# Designing a minibinder for ribosomal protein uS15c

The target is small ribosomal subunit protein uS15c from land plants: MIKNLSVHPSLVLKEQRGSVESQVCYLTSRVKKLTEHLDLHKRDYSSQRGLWKIVGKRKQLLIYLFKIDRIRYNNLIGELDIRGPR

The starting binder has 94 residues: GLPKVKSREDFQDAMDKLAEEAKDAEDFQESLEELFGNYEELKNSVEILDYGDGKLKVKLRPGGGSDENAVEGEEDVDAFIEMMSIMWDIFKNQ

The two are predicted to dock like this:
């Protein structure tokens, strides 16, 4: 019965693991961890490349969310302290 | 150096203005390199191949000169700005 929802470390929103918000939350956590790692290991080029991919994927999800539901988008970026549109 | 950019937020604001004003990839590249100033590794690690319609085509060479870890692809301009701001913050004391 209990899948893995209750043990997922990035449950900022009460949604299933596949949701846009859940994925953005997870990717945001990974951005923070990789940034901290790179602050100590500046020449880890594989991690730099990984960070690029994660930032890009998160932005694509945010663009999608903005198009389908501006209210959910605004709530998410506010909750995760993500810089909004220019 | 960068006397007018003192924080990651200042850098990101400068990047926003740069992206708004750039006319093409070459203009974007030149302005970006000017903004990086003395951050030689960052200047050598980013090549703007195409720019328009809110998108960039970018080649990245982590480390500034080696193609070993190079990646190439299209990026949303805002995602690029965020990544550059992160890298600036990491390398600002180099």
């Amino acid at each position: 019965m209990i899948k893995n929802l209750s043990v997922h470390p990035s449950l900022v929103l009460k949604e299933q693991r596949g949701s846009v918000e859940s994925q953005v939350c997870y990717l945001t956590s990974r951005v923070k961890k990789l940034t901290e790692h790179l602050d100590l290991h500046k020449r880890d080029y594989s991690s730099q490349r990984g960070l690029w991919k994660i930032v890009g994927k998160r932005k694509q999800l945010l663009i999608y969310l903005f198009k389908i539901d501006r209210i959910r988008y605004n709530n998410l970026i506010g909750e995760l302290d993500i810089r909004g549109p220019r | 150096g960068l006397p007018k950019v003192k924080s990651r937020e200042d850098f990101q604001d400068a990047m926003d203005k740069l992206a708004e004003e750039a006319k093409d990839a070459e203009d974007f590249q030149e302005s970006l390199e000017e903004l990086f100033g003395n951050y030689e590794e960052l200047k050598n690690s980013v090549e703007i191949l195409d720019y328009g319609d809110g998108k960039l085509k970018v080649k990245l060479r982590p480390g500034g000169g080696s193609d070993e870890n190079a990646v190439e692809g299209e990026e949303d301009v805002d995602a690029f700005i965020e990544m550059m701001s992160i890298m600036w913050d990491i390398f600002k004391n180099q």

The site is largely helical. It offers nonpolar surface at target Leu38, Leu51, Trp52 and Val55, among basic residues such as Lys42, Arg49, Arg58, Lys59 and Arg83. The binder meets it mainly through helix 4, helped by helix 1 and nearby strands and loops.

All structures and binding effects here are computed, not measured. Each mutant is made from the incumbent, the best design so far, and compared with it.

## 1. p.Leu60Ala and p.Glu82Tyr

Do p.Leu60Ala and p.Glu82Tyr help or harm predicted binding? Neither, really. Binder Ala60 still touches target Trp52. In helix 4, Tyr82 gives up glutamate's salt bridge to target Arg58 but lies against Val31, Val55 and Arg58, so packing may offset the lost charge pair. The incumbent stays.

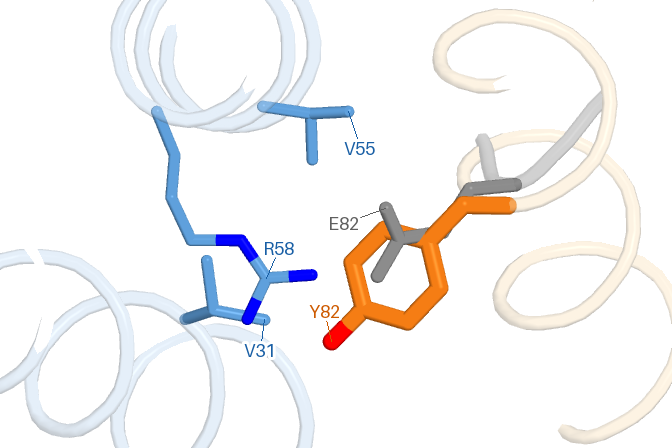
The p.Glu82Tyr mutation beside target Val31, Val55 and Arg58, with the old side chain gray, the new one orange and target residues blue. Dashes in these pictures mark polar contacts in a single prediction; the discussion ignores those that don't recur across predictions.

## 2. p.Glu75Met

What does p.Glu75Met do to predicted affinity? It leaves it about the same. Like the glutamate, this strand 3 methionine only grazes target Trp52 and Gly56, while a few contacts elsewhere lapse. The mutation is not kept.

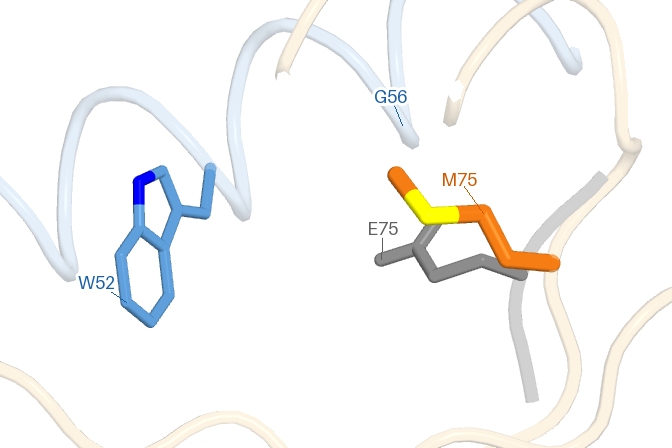
The p.Glu75Met mutation near target Trp52 and Gly56.

## 3. p.Met83Asn and p.Ile90Tyr

Do p.Met83Asn and p.Ile90Tyr leave predicted binding unchanged? No, it falls sharply, and the mutant cannot be placed reliably. In the incumbent's helix 4, Met83 covers target Leu51 and Trp52, and Ile90 meets Thr35, Leu38 and Lys42. Polar asparagine may cover too little, or tyrosine may be too bulky. Both are discarded.

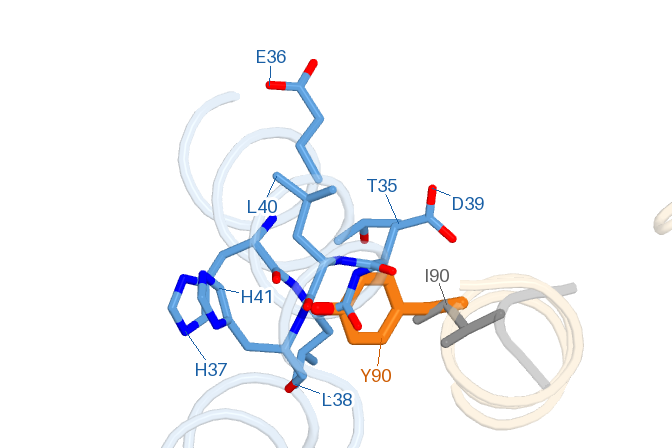
The p.Ile90Tyr mutation, laid onto the earlier pose, near target Thr35, Leu38 and Asp39.

## 4. p.Val5Ala and p.Glu75Met

Are p.Val5Ala and p.Glu75Met predicted to help or harm binding? They help. Binder Met75 now settles against target Trp52, as does Val71, giving the indole ring nonpolar neighbors. Yet Met75 alone made no difference, and loop position 5 has no lasting target contact with either residue, so alanine's role is unexplained. This mutant becomes the incumbent.

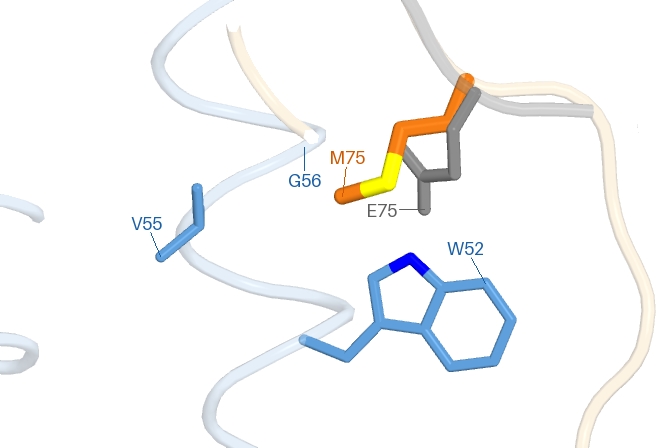
The p.Glu75Met mutation beside target Trp52, Val55 and Gly56.

## 5. p.Ile86Val and p.Ile90Val

How do p.Ile86Val and p.Ile90Val affect predicted affinity? They reduce it greatly. Binder position 86 trades target Thr35 for Leu51. Position 90 keeps Leu38 but loses its packing against Thr35 and Lys42, making a backbone hydrogen bond to the latter instead. The shorter side chains probably leave this face of helix 4 underfilled, and neither is kept.

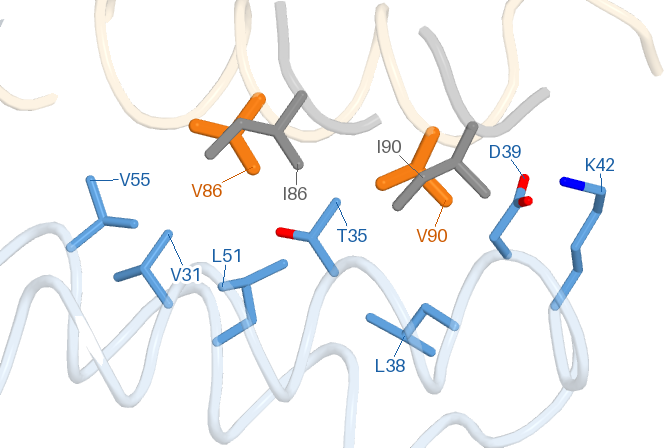
The p.Ile86Val and p.Ile90Val mutations near target Thr35, Leu38, Lys42 and Leu51.

## 6. p.Ala79Trp

Is predicted binding unchanged by p.Ala79Trp? Yes, essentially. Alanine in helix 4 touches target Lys59, while tryptophan also reaches Leu62, Ile63, Gly84 and Pro85. However, the binder shifts, and its Val71 and Asp76 lose their packing, which may cancel the gain. Alanine stays.

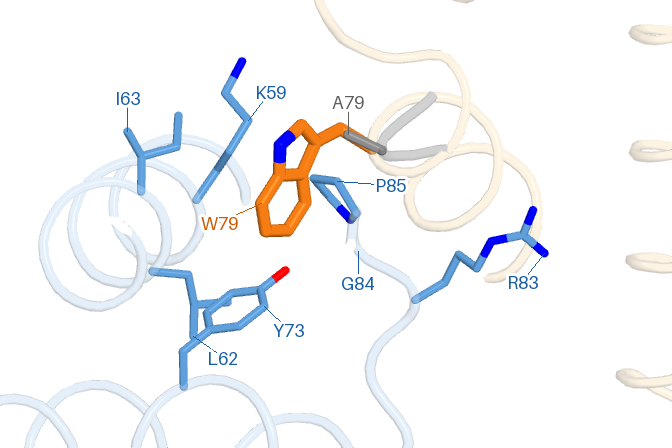
The p.Ala79Trp mutation, with the old binder laid onto the new pose, near target Lys59, Leu62, Ile63 and Pro85.

## 7. p.Glu41Asp and p.Ile90Lys

Do p.Glu41Asp and p.Ile90Lys help or harm in the prediction? They harm binding badly. In helix 3, the shorter Asp41 loses the salt bridge to target Arg43. Binder Lys90 pairs with target Asp39 but abandons Thr35, Leu38 and Lys42. The new charge pair seems poor compensation for these losses, and both mutations are dropped.

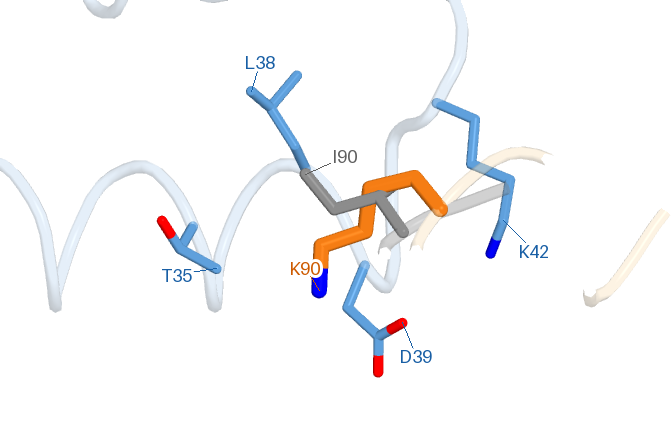
The p.Ile90Lys mutation near target Thr35, Leu38, Asp39 and Lys42.

## 8. p.Asp16Gln and p.Gly63Ala

What happens to predicted affinity with p.Asp16Gln and p.Gly63Ala? Very little. In helix 1, neutral Gln16 forfeits the salt bridge to target Arg83. The binder loop that skimmed target Tyr45 and Gln48 now makes backbone hydrogen bonds, Ala63 to Gln48 and Gly64 to Tyr45. These effects may balance, and the incumbent stands.

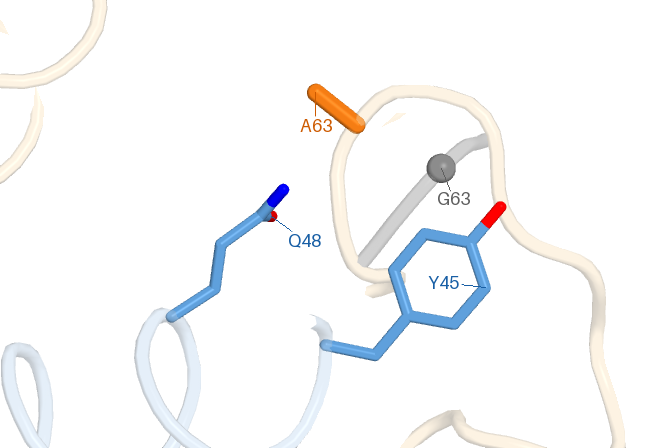
The p.Gly63Ala mutation beside target Tyr45 and Gln48.

## 9. p.Asp76Leu

Does p.Asp76Leu leave predicted binding unchanged? No, it goes down. Aspartate in strand 3 rests against target Lys59 and Ile63, whereas leucine only brushes them, and binder Val71 loses target Trp52. A small acid probably suits this lysine's surroundings better, so Asp76 stays.

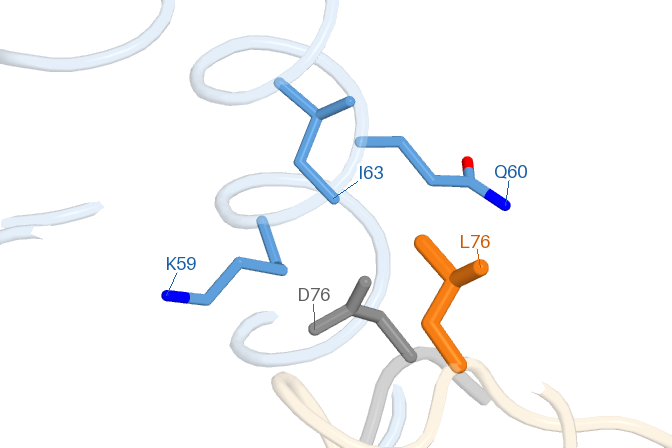
The p.Asp76Leu mutation near target Lys59, Gln60 and Ile63.

## 10. p.Val71Ile and p.Glu82Met

Is predicted binding helped or harmed by p.Val71Ile and p.Glu82Met? Neither. In strand 3, Ile71 meets target Arg49 and Trp52 just as valine does. Binder Met82 keeps target Val55 and replaces the Arg58 salt bridge with packing, much as tyrosine did. Neither mutation is retained.

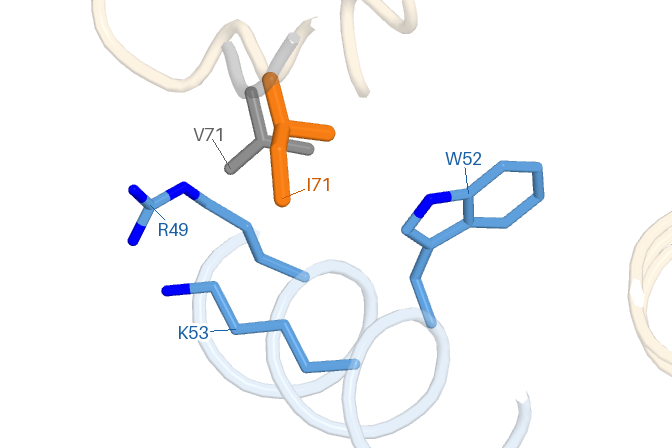
The p.Val71Ile mutation beside target Arg49, Trp52 and Lys53.

## 11. p.Lys17Glu and p.Met83Tyr

What do p.Lys17Glu and p.Met83Tyr do to predicted affinity? They raise it. Binder Met83 touches only target Trp52 in the incumbent, but Tyr83 spans Leu51 too, plausibly because its ring covers more nonpolar surface. Helix 1 position 17 has no stable contact before or after, though a negative charge may suit this basic site. Their contributions cannot be separated, and both enter the new incumbent.

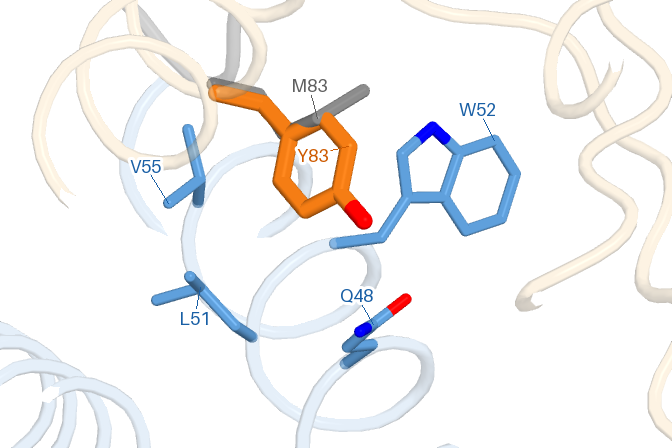
The p.Met83Tyr mutation among target Gln48, Leu51, Trp52 and Val55.

## 12. p.Gly54Lys

Does predicted binding stay the same with p.Gly54Lys? Yes, about the same. Neither glycine nor lysine engages the target from this binder loop, and glycine remains.

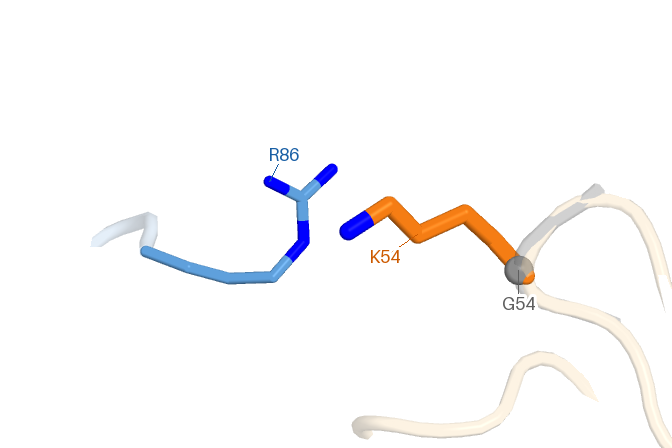
The p.Gly54Lys mutation with target Arg86.

## 13. p.Ile81Val and p.Tyr83Trp

Do p.Ile81Val and p.Tyr83Trp help or harm modelled binding? They harm it. Binder Val81 loses isoleucine's faint contact with target Arg83 and Arg86. Binder Trp83 keeps target Leu51 and Trp52 and adds a hydrogen bond to the Gln48 backbone, while binder Asn69 leaves target Tyr45. The contacts do not clearly explain the decline. Both mutations are dropped.

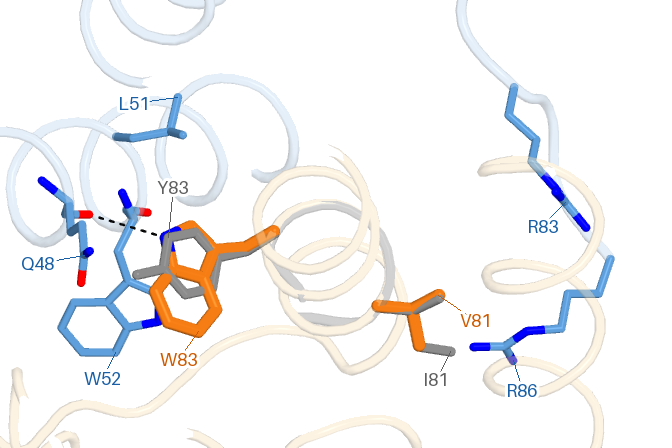
The p.Ile81Val and p.Tyr83Trp mutations with target Gln48, Leu51, Trp52, Arg83 and Arg86.

## 14. p.Gly52Ala

How does p.Gly52Ala change predicted affinity? Hardly at all. This strand 1 position holds no target contact with or without the added methyl group. The incumbent stays.

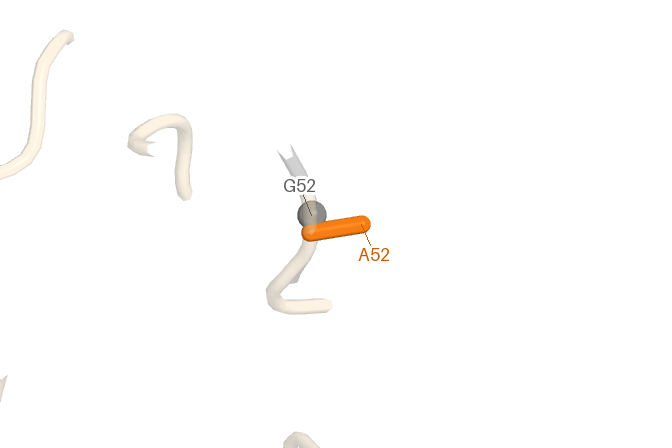
The p.Gly52Ala mutation, with no target residue close enough to draw.

## 15. p.Gly63Glu and p.Ile90Val

Do p.Gly63Glu and p.Ile90Val leave computed binding unchanged? No, it weakens. Binder Glu63 now leans on target Tyr45, while Asn69 loses it. Binder Val90 still meets target Leu38 and Lys42 but lacks the incumbent's backbone hydrogen bond to Lys42. Valine here again accompanies a decline, though the loop mutation could contribute. Neither is kept.

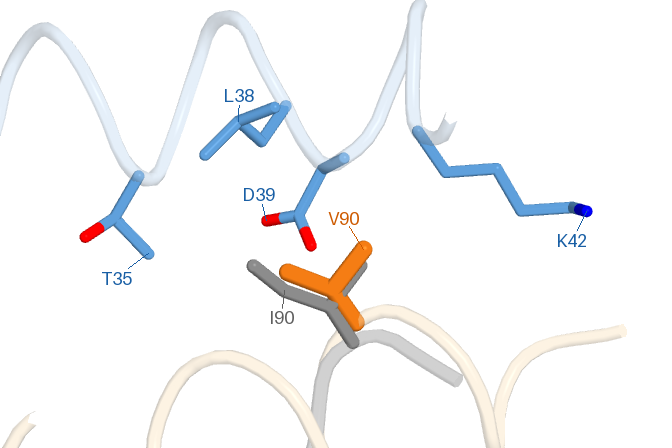
The p.Ile90Val mutation near target Thr35, Leu38, Asp39 and Lys42.

## 16. p.Phe11Ala

Is p.Phe11Ala expected to help or harm binding? It helps. Neither residue makes lasting target contact from helix 1, but binder Leu60 gains packing against target Arg49. Removing the ring may let the binder settle differently, although the contacts do not establish this. The mutant becomes the incumbent.

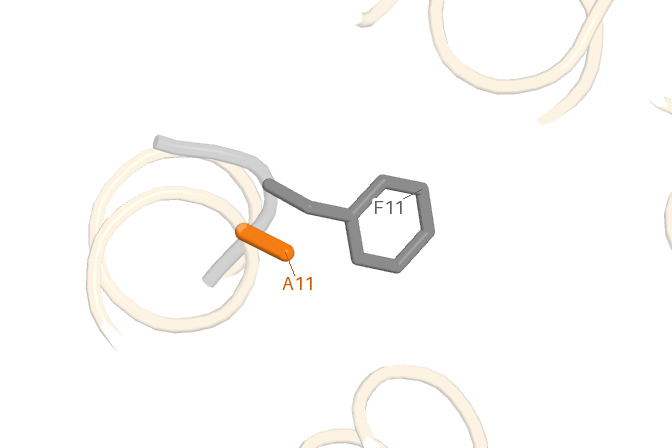
The p.Phe11Ala mutation, with no target residue near enough to show.

## 17. p.Ala79Ser and p.Phe91Asp

What do p.Ala79Ser and p.Phe91Asp do to predicted affinity? They reduce it. In helix 4, Ser79 keeps target Lys59 but loses Val55. Asp91 replaces a glancing phenylalanine contact with a salt bridge to target Lys42, while binder Ile90 stops packing against that lysine. Lost nonpolar contact may outweigh the charge pairing, and neither mutation is kept.

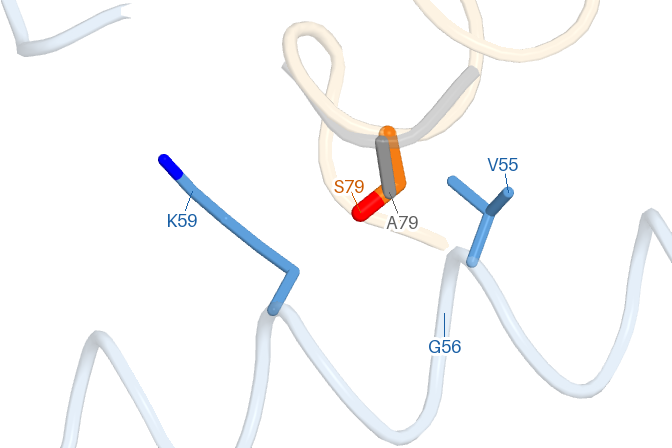
The p.Ala79Ser mutation beside target Val55, Gly56 and Lys59.

## The best design

The best design is mutant 16, carrying p.Val5Ala, p.Phe11Ala, p.Lys17Glu, p.Glu75Met and p.Met83Tyr. It is predicted to bind far better than the starting binder, with a confidently modelled interface.

Its sequence is: GLPKAKSREDAQDAMDELAEEAKDAEDFQESLEELFGNYEELKNSVEILDYGDGKLKVKLRPGGGSDENAVEGEMDVDAFIEYMSIMWDIFKNQ

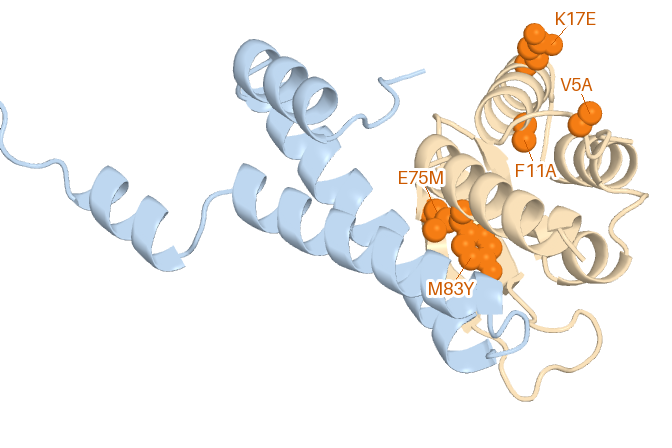
The final complex, with the target pale blue, the binder pale orange and side chains that differ from the start as orange spheres.

## What this target wants

The predictions favor nonpolar cover for target Trp52, supplied by binder Leu60, Val71, Met75 and Tyr83, with the tyrosine also reaching target Leu51. Along helix 4, they favor isoleucines at 86 and 90, facing target Thr35, Leu51, Leu38 and Lys42, while alanine suffices at 79.

Around this patch, the favored design sets acids against the target's bases: binder Asp13 and Asp16 with Arg83, Glu41 with Arg43, Asp76 and Asp78 with Lys59, and Glu82 with Arg58. Position 82 also appears to tolerate tyrosine or methionine. Away from the interface, alanines at 5 and 11 are favored for unclear reasons.

The predictions argue against leucine at 76 and against trading nonpolar packing for a new salt bridge. Every mutant that replaces Ile90, or puts asparagine or tryptophan at 83, fares worse, though each also carries another mutation.